User: A loop tyrosine, next to an aspartate, sits in the binding site of this target, a bacterial DUF5615 domain-containing protein.

The target sequence is MSIKFLLDENIPYALIDLLESRGFTVMHLKRIGKGGIRNGEVYEFAEKNKMWIITRDADFQNIKKFNTYNVAGIILIKLTLTKTDYLLKSLKRFLDKYNDKLSEKRLIIVEDYVVRVY

The starting 73-residue minibinder is QDDDDDGNVVTPFSDEDLREVIEDYKKEFEKLGLGKEFDRLAKRLGLKKLAKRSRRVIRAVRKGDPSYKDLLQ

How do they meet?

Advisor: That tyrosine, target Tyr113, touches the binder's first and third helices. The binder's short strand pairs with the target strand carrying Val115 and Val117, while acidic residues on its first helix face target Lys89, Arg93 and Lys97. All structures and binding effects here come from computation, not experiment.

User: What does Glu20Arg do in the binder's first helix?

Advisor: It is predicted to weaken binding. Glu20 forms a salt bridge with target Arg93, so arginine may turn attraction into repulsion, though the mutant has no reliable pose to confirm it.

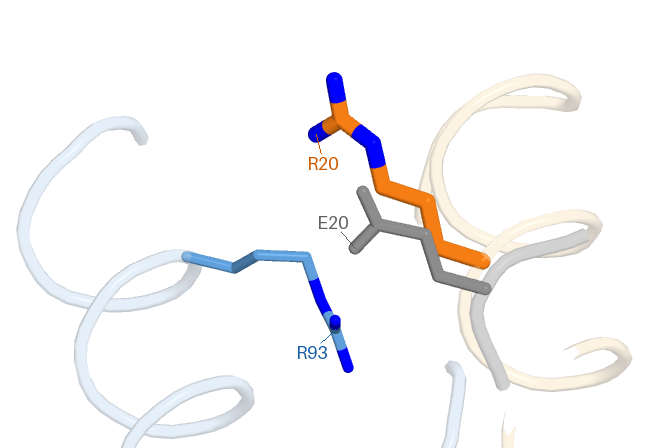
Glu20Arg beside target Arg93, with the old side chain gray, the new one orange and target residues blue. In every panel, a dashed line is a polar contact in that particular model; the text counts only contacts that most of the models share.

User: And Glu20Trp/Glu28Tyr, on the same helix?

Advisor: This pair is also predicted to weaken binding. It removes the charge that pairs with target Arg93 and replaces a side chain resting on target Leu81. Where the new rings settle is uncertain.

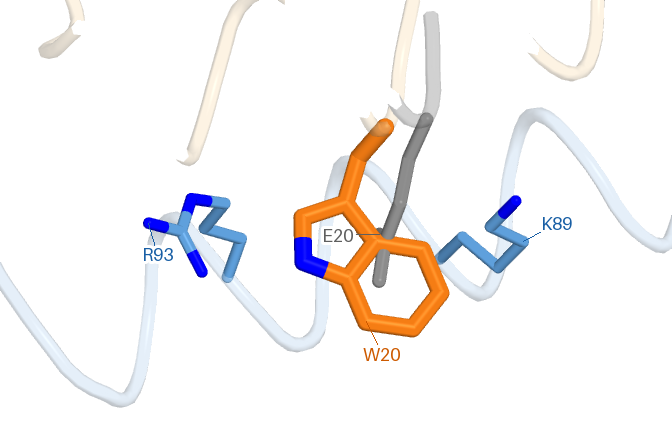
Glu20Trp with target Lys89 and Arg93.

User: What about Ala51Ser in the third helix?

Advisor: Weaker binding is predicted. Alanine's methyl lies against target Tyr113, where a hydroxyl may be less welcome, but this design cannot be placed with confidence.

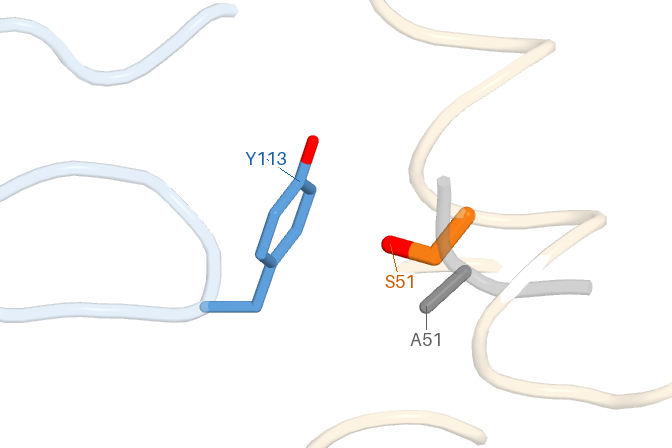
Ala51Ser with target Tyr113.

User: How does Tyr25Arg/Ile58Trp fare?

Advisor: It is predicted to weaken binding. Tyr25, in the first helix, touches target Leu81 and hydrogen-bonds to Asp112, while Ile58, in the third, covers target Thr80 and Leu81. Added charge and bulk may disrupt that patch, although the new contacts are unresolved.

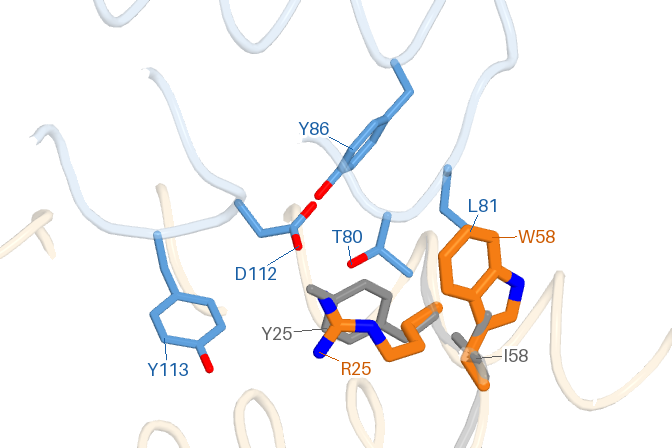
Tyr25Arg/Ile58Trp laid onto the earlier pose, with target Thr80, Leu81 and Asp112.

User: And Tyr25Phe alone?

Advisor: It is predicted to strengthen binding greatly, and becomes the working design. The ring loses its hydrogen bond to target Asp112 but stays against that residue and Leu81, and now reaches Thr80. Binder Phe13 also loses a backbone hydrogen bond to target Tyr113. Plausibly, burying the hydroxyl costs more than its bond repays.

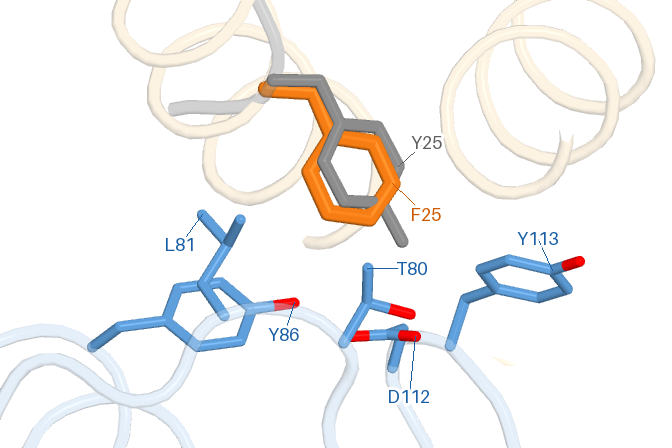
Tyr25Phe among target Thr80, Leu81, Tyr86, Asp112 and Tyr113.

User: What happens with Ser14Tyr/Asp24Gly?

Advisor: Predicted binding weakens sharply. Binder loop position 14 only grazes target Lys97 either way, but Gly24 gives up a salt bridge to target Lys89 and packing against Tyr86. Glycine may also loosen the first helix, making it the likelier cause, though neither mutation is isolated.

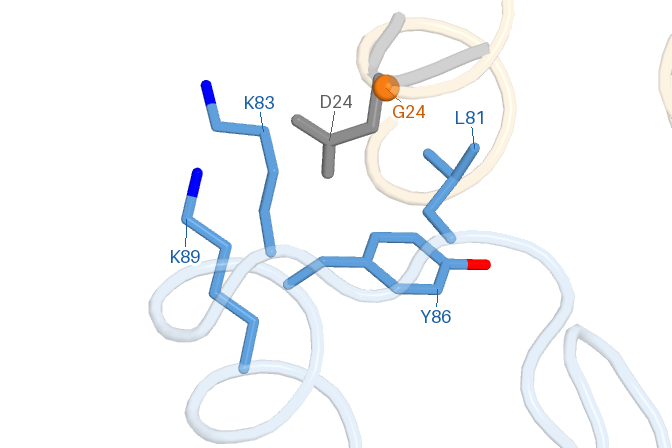
Asp24Gly with target Leu81, Lys83, Tyr86 and Lys89.

User: What about Arg62Val in the third helix?

Advisor: Binding is predicted to stay about the same, so the working design stands. Arginine's hydrogen bond to the backbone of target Thr80 disappears and valine makes no lasting contact, suggesting that the bond adds little.

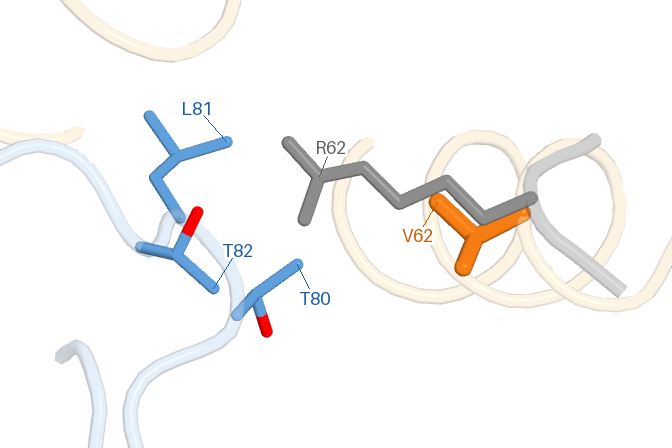
Arg62Val with target Thr80, Leu81 and Thr82.

User: And Asp24Glu/Ile58Thr?

Advisor: Together they are predicted to weaken binding. Glu24 keeps the contacts with target Tyr86 and Lys89 but nears the like charge of Asp85. Thr58 still touches target Thr80 but loses Leu81. Repulsion, poorer nonpolar packing or both could be responsible.

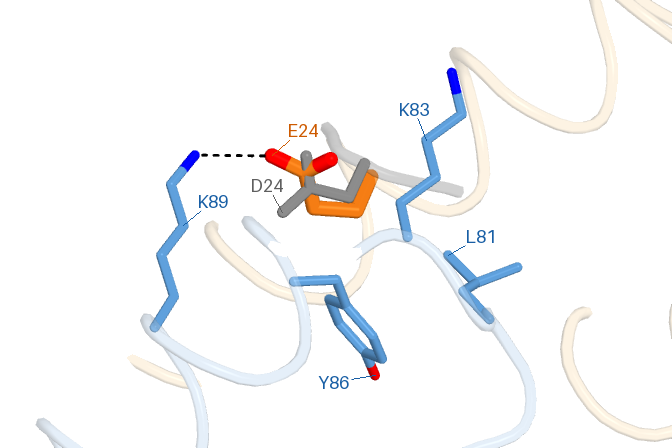
Asp24Glu with target Leu81, Lys83, Tyr86 and Lys89.

User: What does Ile58Arg/Arg62Glu do?

Advisor: The prediction is weaker binding. Arg58 touches target Leu81 but no longer Thr80, which Glu62 merely brushes, and binder Leu18 comes away from target Tyr113. A flexible, charged side chain may be a poor substitute for isoleucine here.

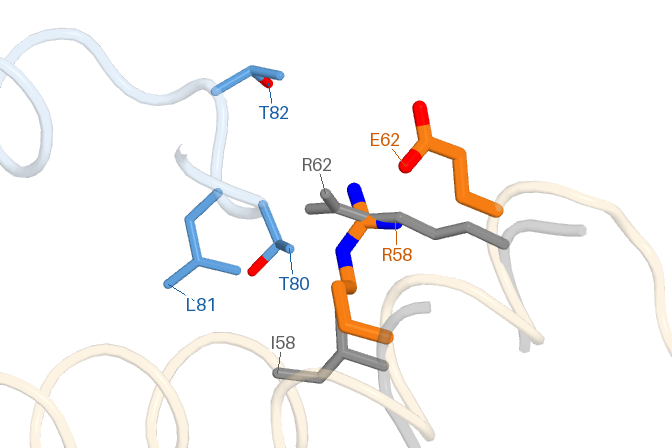
Ile58Arg/Arg62Glu with target Thr80, Leu81 and Thr82.

User: How about Asp3Glu/Pro12Val, in the loops flanking the binder's strand?

Advisor: Predicted binding hardly moves, and neither is kept. Glu3 loses a faint contact with target Arg116. Val12 settles against target Val114, whereas proline only skims Tyr98 and Tyr113, but this brings no evident net benefit.

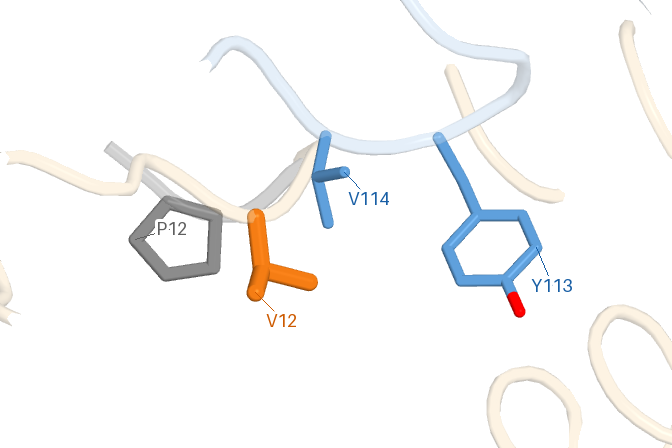
Pro12Val with target Tyr113 and Val114.

User: And Glu28Ala/Lys52Phe, in the first and third helices?

Advisor: This design is predicted to weaken binding. Glu28 leans on target Leu81 and Lys52 on target Tyr113, and both contacts nearly vanish. Long charged side chains can pack through their carbon stems, which a short methyl or rigid ring may fail to reproduce.

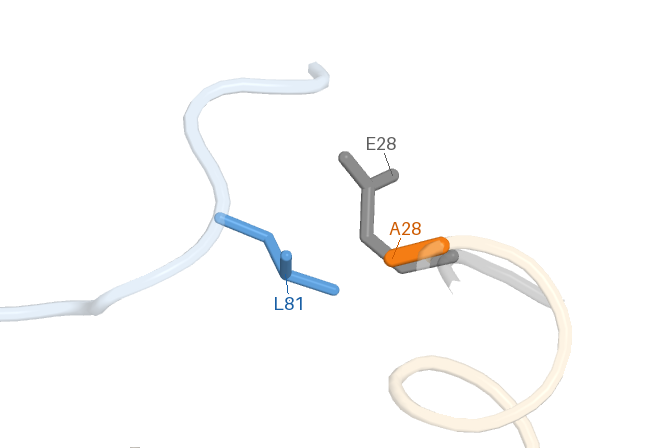
Glu28Ala with target Leu81.

User: What about Thr11Tyr/Pro12Gly, at the end of the strand?

Advisor: The pair is predicted to strengthen binding, and joins Phe25 in the working design. Threonine touches only target Tyr98, while Tyr11 also reaches Lys101 and Val117 and pairs its backbone with Val115. The backbone of Gly12 hydrogen-bonds to target Tyr98. Binder Phe13 shifts from target Asp112 toward Phe94 and Tyr98, and binder Asp17 loses its salt bridge to Lys97. A larger ring and freer backbone may together seat this segment better.

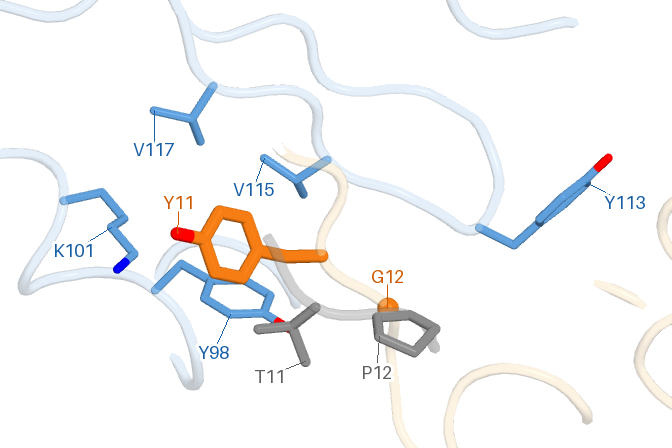
Thr11Tyr/Pro12Gly with target Tyr98, Lys101, Val115 and Val117.

User: What comes of Tyr11Val/Phe13Met?

Advisor: Binding is predicted to weaken. Val11 keeps the backbone pairing and its contact with target Tyr98, but loses Lys101 and Val117. Met13 retains target Arg93 and Tyr113 while losing Phe94, Tyr98, Val114 and Val115. The aromatic rings apparently cover surface that these replacements cannot.

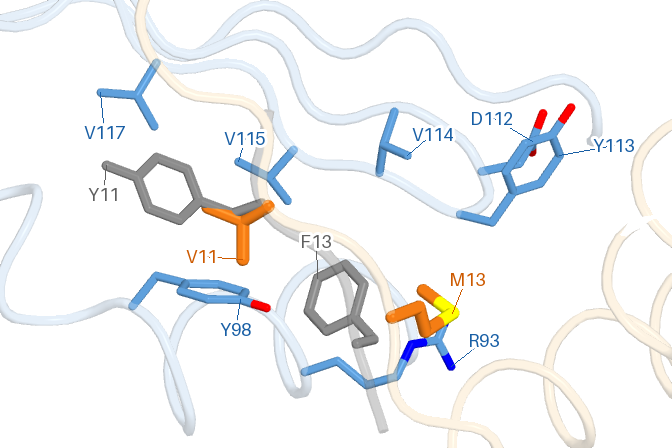
Tyr11Val/Phe13Met with target Arg93, Tyr98, Tyr113, Val115 and Val117.

User: And Asn8Tyr/Val21Ile?

Advisor: Stronger binding is predicted, so both enter the working design. In the loop before the strand, Asn8 touches only target Tyr118, whereas Tyr8 also spreads over Ile109, Arg116 and Val117. In the first helix, position 21 trades target Asp112 for Arg93 and Tyr113. Binder Tyr11 also gains a hydrogen bond to target Lys101. Fuller packing probably helps, but the credit cannot be divided.

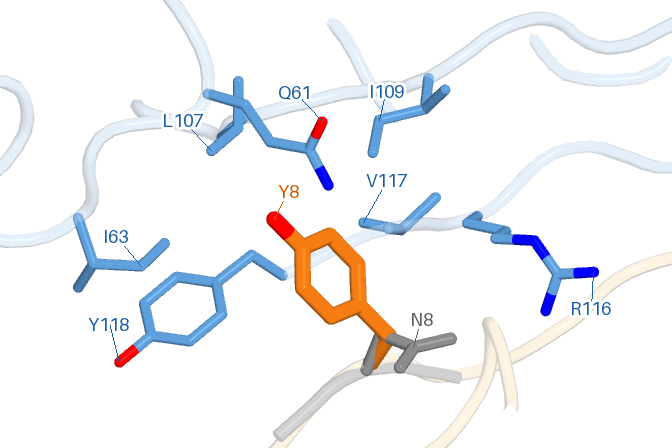
Asn8Tyr with target Ile109, Arg116, Val117 and Tyr118.

User: How does Gly7Ile/Ala51Ile fare?

Advisor: It leaves predicted binding essentially unchanged and is not carried forward. Ile7, in the loop, just brushes target Tyr118, and Ile51 rests on target Tyr113 as alanine does. Position 51 seems to accept nonpolar bulk more readily than serine's hydroxyl.

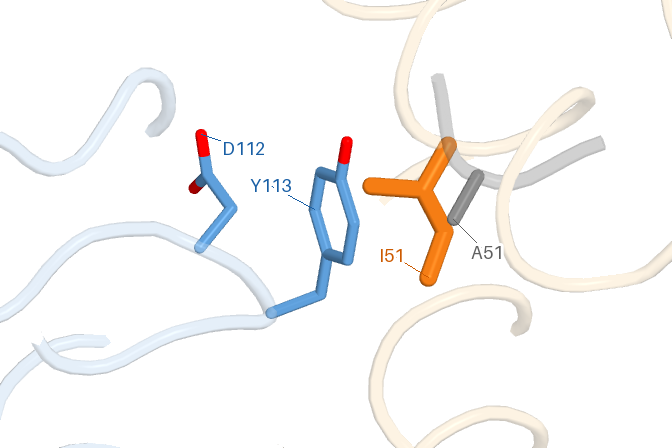
Ala51Ile with target Asp112 and Tyr113.

User: What about Tyr8Phe/Asp17Arg?

Advisor: It is predicted to weaken binding greatly. Phe8 keeps tyrosine's neighbors and adds target Ile63 and Leu107. In the first helix, however, Arg17 loses the working design's salt bridge to target Lys97, which has re-formed by now, and puts positive charge beside Arg93. Binder Phe13 also loses target Arg93 and Phe94. Charge reversal is the likelier cause, though it is not tested alone.

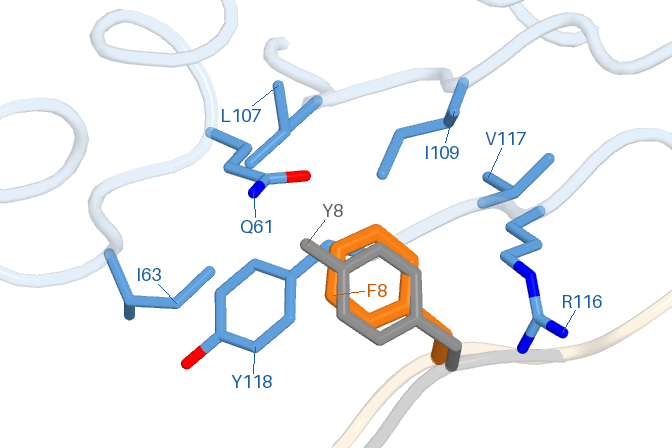
Tyr8Phe with target Ile63, Leu107, Ile109 and Tyr118.

User: And Leu18Gln/Lys31Glu, both in the first helix?

Advisor: Predicted binding weakens. Glu31 turns a like-charge approach to target Lys83 into a salt bridge, and binder Glu28 gains one too, while Gln18 loses only a marginal contact with target Tyr113. These contacts do not explain the result; perhaps Leu18 supports the binder's own fold.

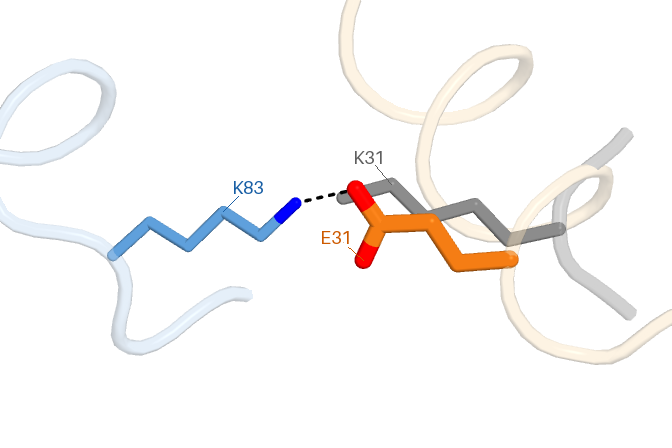
Lys31Glu with target Lys83.

User: What does Arg62Glu do by itself?

Advisor: No real change in binding is predicted, and the working design stays. The hydrogen bond to target Thr80 goes, as does binder Arg55's salt bridge to target Asp112, while binder Leu18 regains target Tyr113. This tolerance points to Ile58Arg as the problem in the earlier pair.

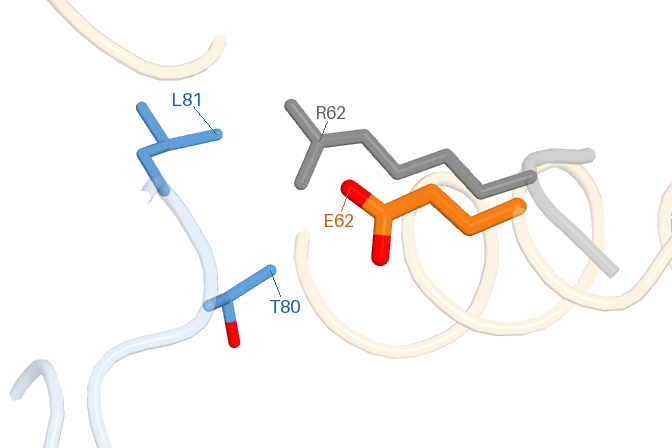
Arg62Glu with target Thr80 and Leu81.

User: And Ile58Asn?

Advisor: This mutation is predicted to weaken binding severely. Isoleucine lies across target Thr80 and Leu81, whereas polar asparagine holds no stable contact. Binder Arg55 also loses its bridge to target Asp112, but that is tolerated with Arg62Glu, so lost nonpolar packing is the better explanation.

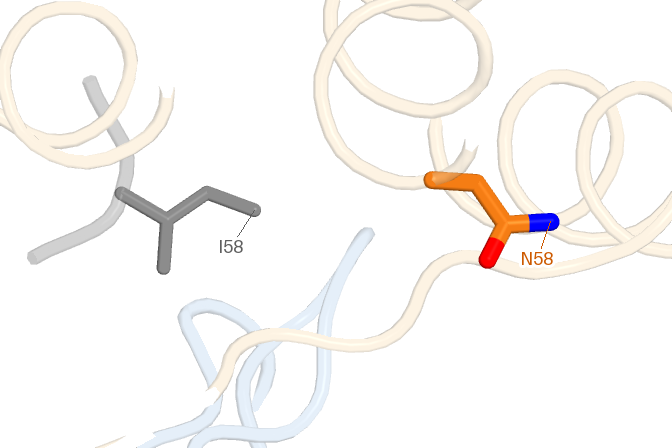
Ile58Asn, with the old binder laid onto the new pose.

User: Which design comes out best overall?

Advisor: The one carrying Asn8Tyr/Thr11Tyr/Pro12Gly/Val21Ile/Tyr25Phe. It is predicted to bind far more strongly than the start, with a confidently modelled interface.

Its sequence is QDDDDDGYVVYGFSDEDLREIIEDFKKEFEKLGLGKEFDRLAKRLGLKKLAKRSRRVIRAVRKGDPSYKDLLQ

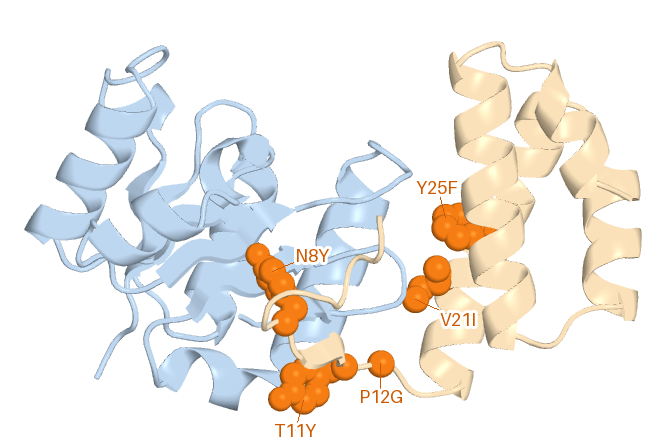
The whole final complex, with the target pale blue, the binder pale orange and the mutated side chains as orange spheres.

User: So what does this target want from a binder?

Advisor: The predictions favor a strand paired with target Val115 and Val117, with aromatic rings in and around it. Binder Tyr8 covers target Ile109 and Tyr118, binder Tyr11 meets Tyr98 and Lys101, and binder Phe13 nestles among Phe94, Tyr98 and Tyr113. Gly12 and Ile21 belong to the favored design too, though each arrives with a partner mutation.

Around target Thr80 and Leu81, the predictions favor nonpolar side chains: phenylalanine at binder position 25 and isoleucine at 58, each supported by a single mutation. They also favor keeping binder Asp17, Glu20 and Asp24 opposite target Lys97, Arg93 and Lys89, and a nonpolar residue at position 51 against target Tyr113. Binder position 62 tolerates change.

They disfavor positive charge facing target Arg93, polar replacements at binder positions 51 and 58, and designs that strip away the rings at 11 and 13. A new salt bridge at the rim is no guarantee of stronger predicted binding.